Researcher: The target is an SCP2 domain-containing protein: MSEMTSIEISAEVRDRLNHLRVHPRETYSDLLSRLASRVQTEQPSWRVPLIYVRIQGTIRELERPIEISIEMDGEEYILYNHEYRLLAAAPDLSQGLKDIVDEFEENWDDFVLQDESTLLAGALELKEKLLSLLPGEA

The starting nanobody is: QLQLVESGGGLVQAGGSLRLSCTASGSTLLMGWFRQGPGKEREFVAYISNSYGNTYYADSVKGRFTISRDNAKNTLYLQMNSLKSEDTAVYYCAAVTSPDAYVFDVWGKGTRVTVSS

Modeller: Every structure and binding outcome here is a computed prediction, not a measurement.

Researcher: With each chain numbered sequentially, the first round is S51T. The binder's Ser51 has no stable contact with the target. What happens?

Modeller: The swap is predicted to strengthen binding, so this design becomes the parent, the one that the next swap builds on. Thr51 rests against target Glu61 and hydrogen-bonds to it through both backbone and side chain. Threonine's extra methyl probably adds packing and helps orient the hydroxyl.

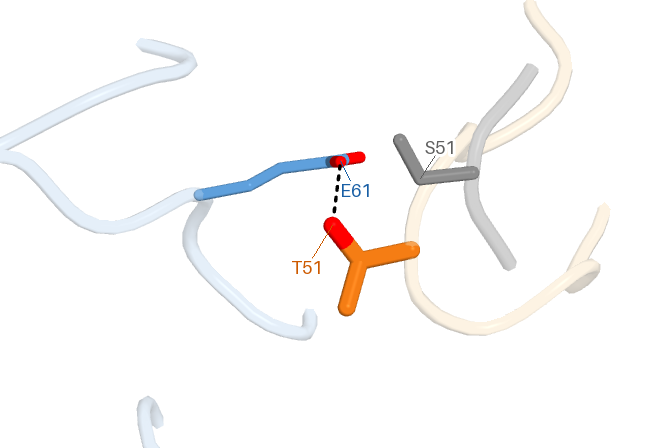
S51T beside target Glu61, with the old binder laid onto the new pose, the old side chain gray, the new orange and the target blue. Dashes in these pictures mark polar contacts in a single prediction; the text follows the consensus of the predictions, so the two can differ.

Researcher: Binder Asn50 makes a backbone hydrogen bond to target Glu61. What does N50R do?

Modeller: Predicted binding is about the same, and the parent stays. Arg50 keeps that bond but gains no salt bridge, which suggests that the backbone matters more here than the side chain.

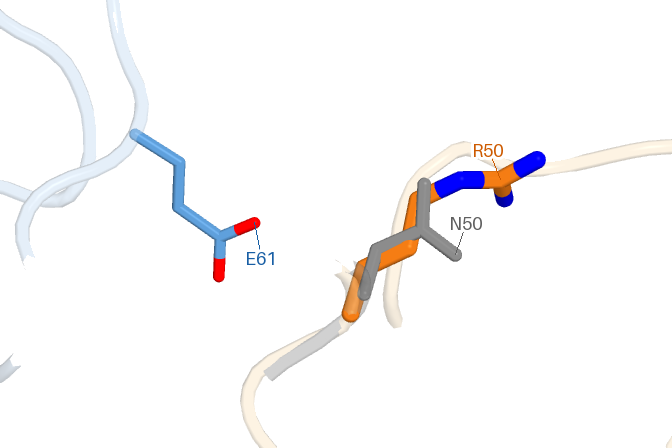
N50R with target Glu61.

Researcher: And Y56D? Binder Tyr56 lies against target Arg64 and Pro65.

Modeller: That variant is far less likely to bind, by the model, and is dropped. It cannot be placed reliably on the target. Aspartate might seem a good partner for arginine, but this loop probably needs the broad surface of the ring.

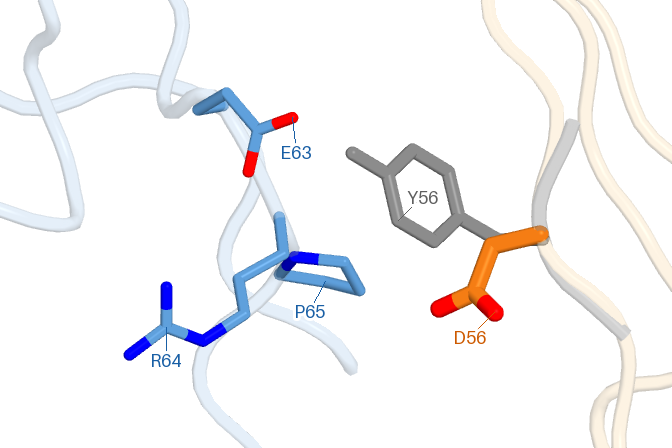
Y56D laid onto the parent's pose, with target Glu63, Arg64 and Pro65.

Researcher: Binder Asp105 touches target His23. How does D105Q fare?

Modeller: It is computed to be neutral, so Asp105 remains. Gln105 has no lasting contact with the target, implying that the histidine contact contributes little.

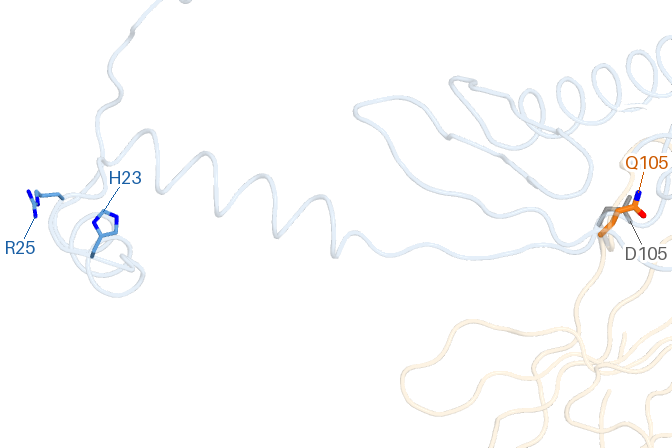
D105Q with target His23 and Arg25.

Researcher: What about P99V, where the binder's proline sits against target Ile59?

Modeller: The result is a poorer predicted binder, and Pro99 stays. Val99 reaches target Tyr52 as well as Ile59, and binder Phe44 picks up target Pro49. The added contacts don't explain the decline; proline's rigid backbone may hold the binding loop in a useful shape.

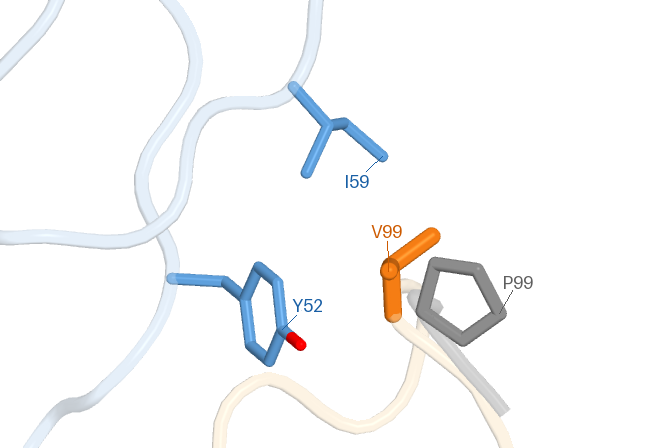
P99V with target Tyr52 and Ile59, the old binder laid onto the new pose.

Researcher: Binder Val96 contacts target Tyr52. What comes of V96I?

Modeller: This swap is computed to be favorable and joins the parent. Ile96 covers target Ile51 along with Tyr52. Its extra carbon likely fills space over this hydrophobic stretch of strand.

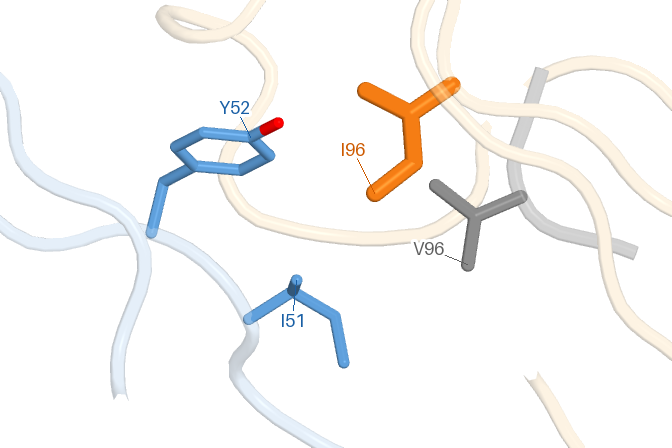
V96I with target Ile51 and Tyr52.

Researcher: Binder Leu30 only grazes target Ile51, Tyr52 and Glu61. How does L30V turn out?

Modeller: It is predicted to weaken binding, so the parent keeps leucine. Val30 settles against target Tyr52 alone. Losing the glancing contacts may cost something, though the contacts give no clear explanation.

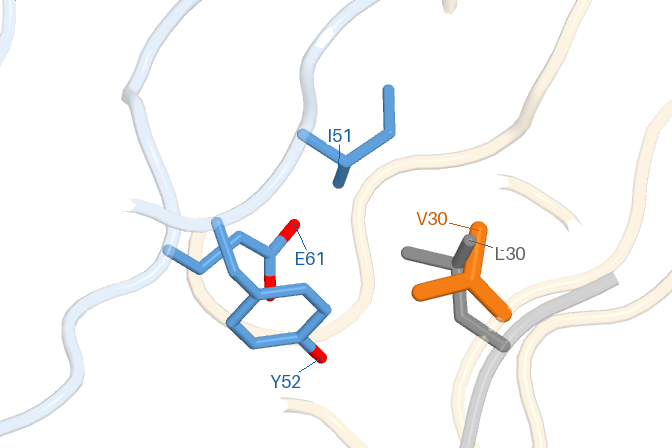
L30V with target Ile51, Tyr52 and Glu61.

Researcher: And D100E, where the binder's Asp100 just brushes target Ile59?

Modeller: Expected binding hardly changes, and the swap is not kept. Glu100 lies more fully against Ile59, presumably through its longer chain, with no evident benefit.

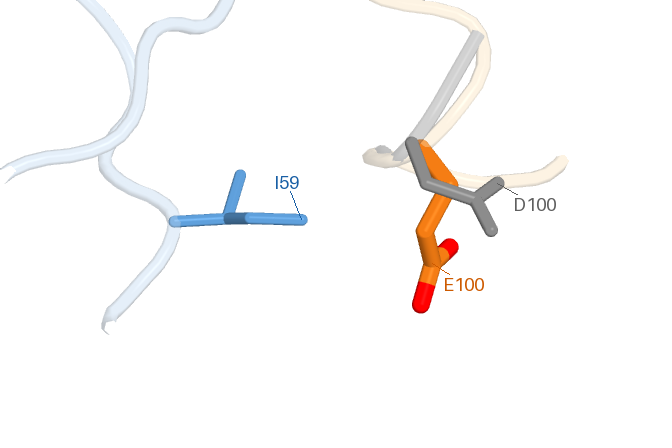
D100E with target Ile59.

Researcher: Binder Thr55 has no consistent partner on the target. What does T55P do?

Modeller: The variant is about as likely to bind, by the model, so the parent stands. Pro55 also stays clear of the target. Elsewhere, binder Tyr102 loses its backbone hydrogen bonds with target Ile51 and Tyr52, and binder Val103 loses target Leu50. Why those losses carry no net cost is unclear.

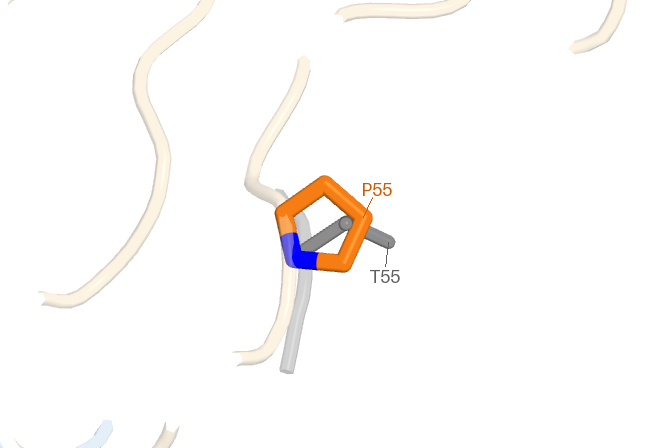
T55P, with no target residue near enough to draw.

Researcher: This round combines T28V, L30V and D100E. In the binder, Thr28 has no stable target contact, Leu30 skims target Ile51, Tyr52 and Glu61, and Asp100 skims target Ile59. What is the result?

Modeller: The combination is expected to be a stronger binder, and all three swaps enter the parent. Val28 remains off the target, Val30 meets target Tyr52, and Glu100 meets target Ile59, while binder Asn54 loses a hydrogen bond to target Glu63. Singly, L30V is computed to be unfavorable and D100E neutral. Val28 or an interplay among the swaps may be responsible, but T28V is not tested alone.

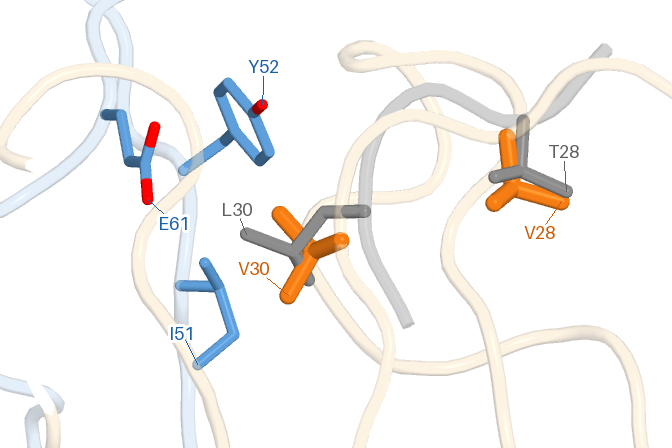
L30V and T28V with target Ile51, Tyr52 and Glu61.

Researcher: Back at binder Asn50, with its backbone hydrogen bond to target Glu61, what about N50D?

Modeller: Predicted binding is essentially unchanged, and Asn50 stays. Asp50 holds the bond despite bringing a negative charge close to Glu61. With arginine also tolerated, this position seems to work through its backbone.

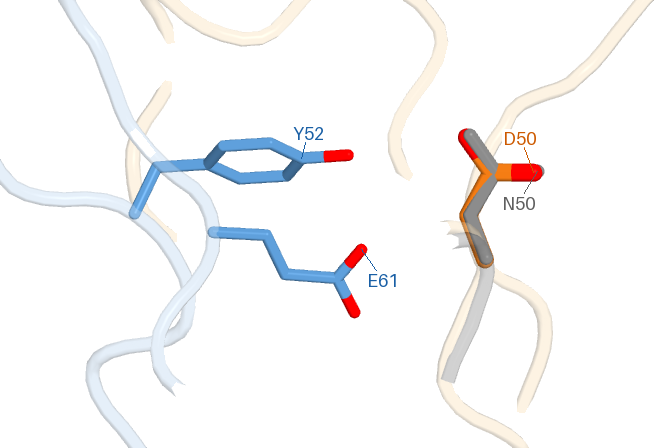
N50D with target Tyr52 and Glu61.

Researcher: Binder Pro99 now touches target Tyr52 and Ile59. How does P99F fare?

Modeller: It gives a far poorer predicted binder and is discarded. Phe99 touches the same residues, but binder Glu100 leaves target Ile59. Binder Tyr102 gains target Lys98 while losing its backbone pairing with target Ile51 and Tyr52. A bulky ring in place of proline probably distorts the loop.

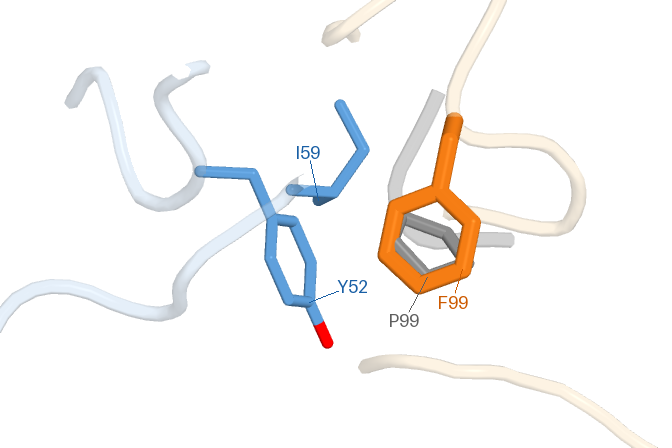
P99F with target Tyr52 and Ile59.

Researcher: And P99I, replacing the same proline against target Tyr52 and Ile59?

Modeller: That swap is computed to be unfavorable, so proline stays. Ile99 retains those partners and binder Val30 gains target Ile51. However, binder Glu100 and Tyr102 both lose target Ile59, and Tyr102 loses its backbone bond with target Tyr52. Valine, phenylalanine and isoleucine all supply hydrophobic surface, so what they lack is likely proline's backbone constraint.

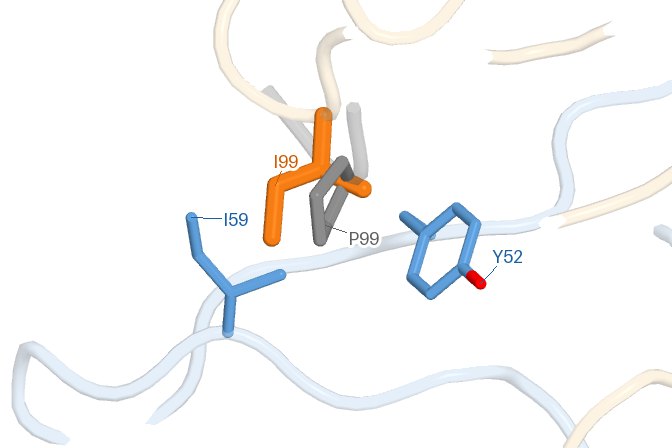
P99I with target Tyr52 and Ile59.

Researcher: Binder Val30 leans on target Tyr52. What happens with V30H?

Modeller: It is predicted to weaken binding greatly, and Val30 is retained. His30 contacts and hydrogen-bonds to target Tyr52 and Glu61, and binder Glu41 gains target Ser45. But binder Asn50 and Thr51 lose their backbone bonds to Glu61, and binder Pro99 loses target Ile59. The polar ring may compete for Glu61, disrupting a more useful arrangement.

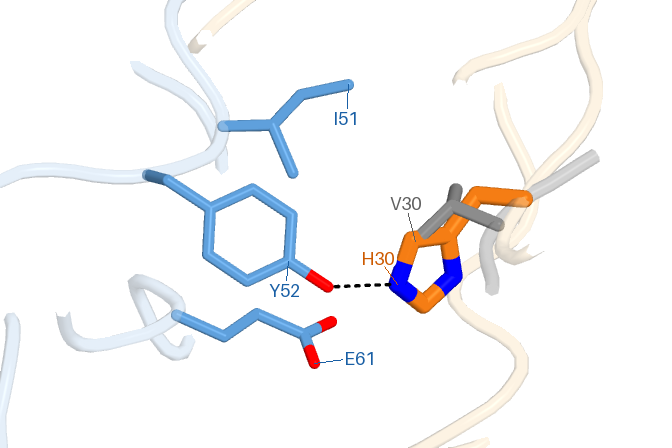
V30H with target Ile51, Tyr52 and Glu61.

Researcher: T55P comes up on the current parent, where Thr55 still lacks a stable target contact. How does it compare?

Modeller: This design is more likely to bind, by the model, and becomes the parent. Pro55 makes no stable target contact either, so direct contacts don't explain the gain. This time the binder's Tyr102 and Val103 keep their interactions. Proline may stiffen its loop in a way that helps only alongside the intervening swaps.

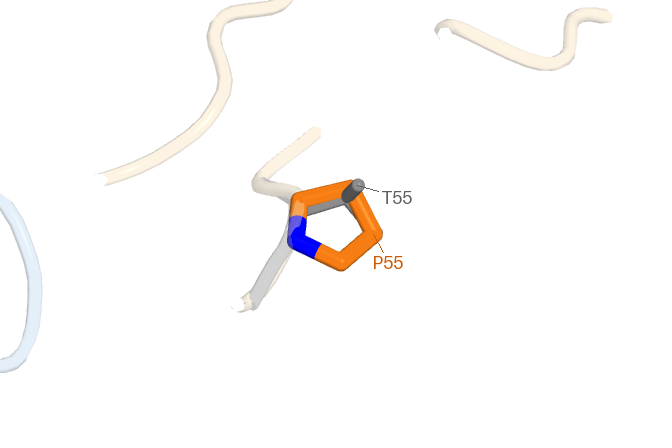
T55P, with no target residue within drawing range.

Researcher: Binder Val103 nestles against target Leu50 and Leu97. What does V103I do?

Modeller: The variant is expected to be a weaker binder, so Val103 stays. Ile103 has the same partners, leaving the cause uncertain; perhaps valine already fills the available space.

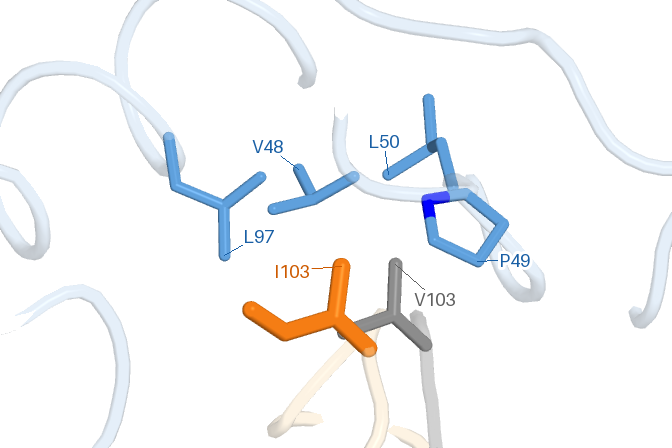
V103I with target Val48, Pro49, Leu50 and Leu97.

Researcher: Which design is best overall?

Modeller: The one carrying T28V, L30V, S51T, T55P, V96I and D100E: QLQLVESGGGLVQAGGSLRLSCTASGSVLVMGWFRQGPGKEREFVAYISNTYGNPYYADSVKGRFTISRDNAKNTLYLQMNSLKSEDTAVYYCAAITSPEAYVFDVWGKGTRVTVSS

It is a far better predicted binder than the starting nanobody, and its interface is modelled with confidence.

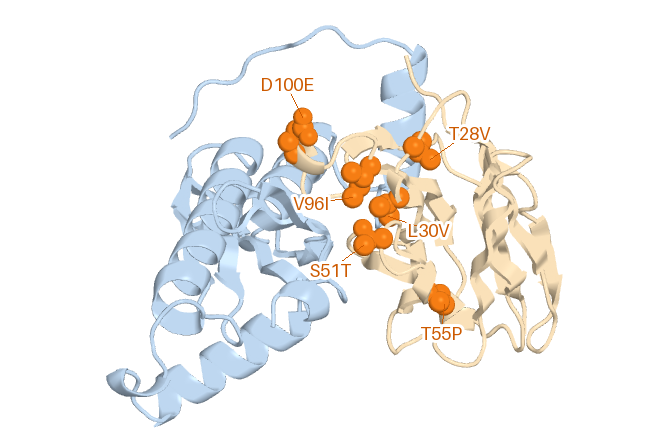
The whole final complex, with the target pale blue, the binder pale orange and side chains that differ from the start as orange spheres.

Researcher: What does this target want from a binder?

Modeller: The predictions favor hydrophobic and aromatic cover for the target strand from Pro49 to Tyr52, supplied by binder Val30, Phe34, Phe44, Tyr47, Ile96, Pro99, Val103 and Phe104. Binder Tyr102 pairs with that strand's backbone and hydrogen-bonds to target Arg54. Size preferences are local: isoleucine at binder position 96, but valine at 103.

Around target Glu61, they favor small hydroxyl side chains, as in binder Ser49 and Thr51, plus a backbone bond from position 50, which tolerates either charge. Binder Tyr52 and Tyr56 lay their rings along the target loop from Leu62 to Pro65. Binder Val28, Val30 and Glu100 are favored as a group, and Pro55 only with that group present.

In the binder, the predictions argue against trading Tyr56 for a short acid, replacing Pro99 with other hydrophobic residues, or putting histidine at position 30, even though it makes new hydrogen bonds.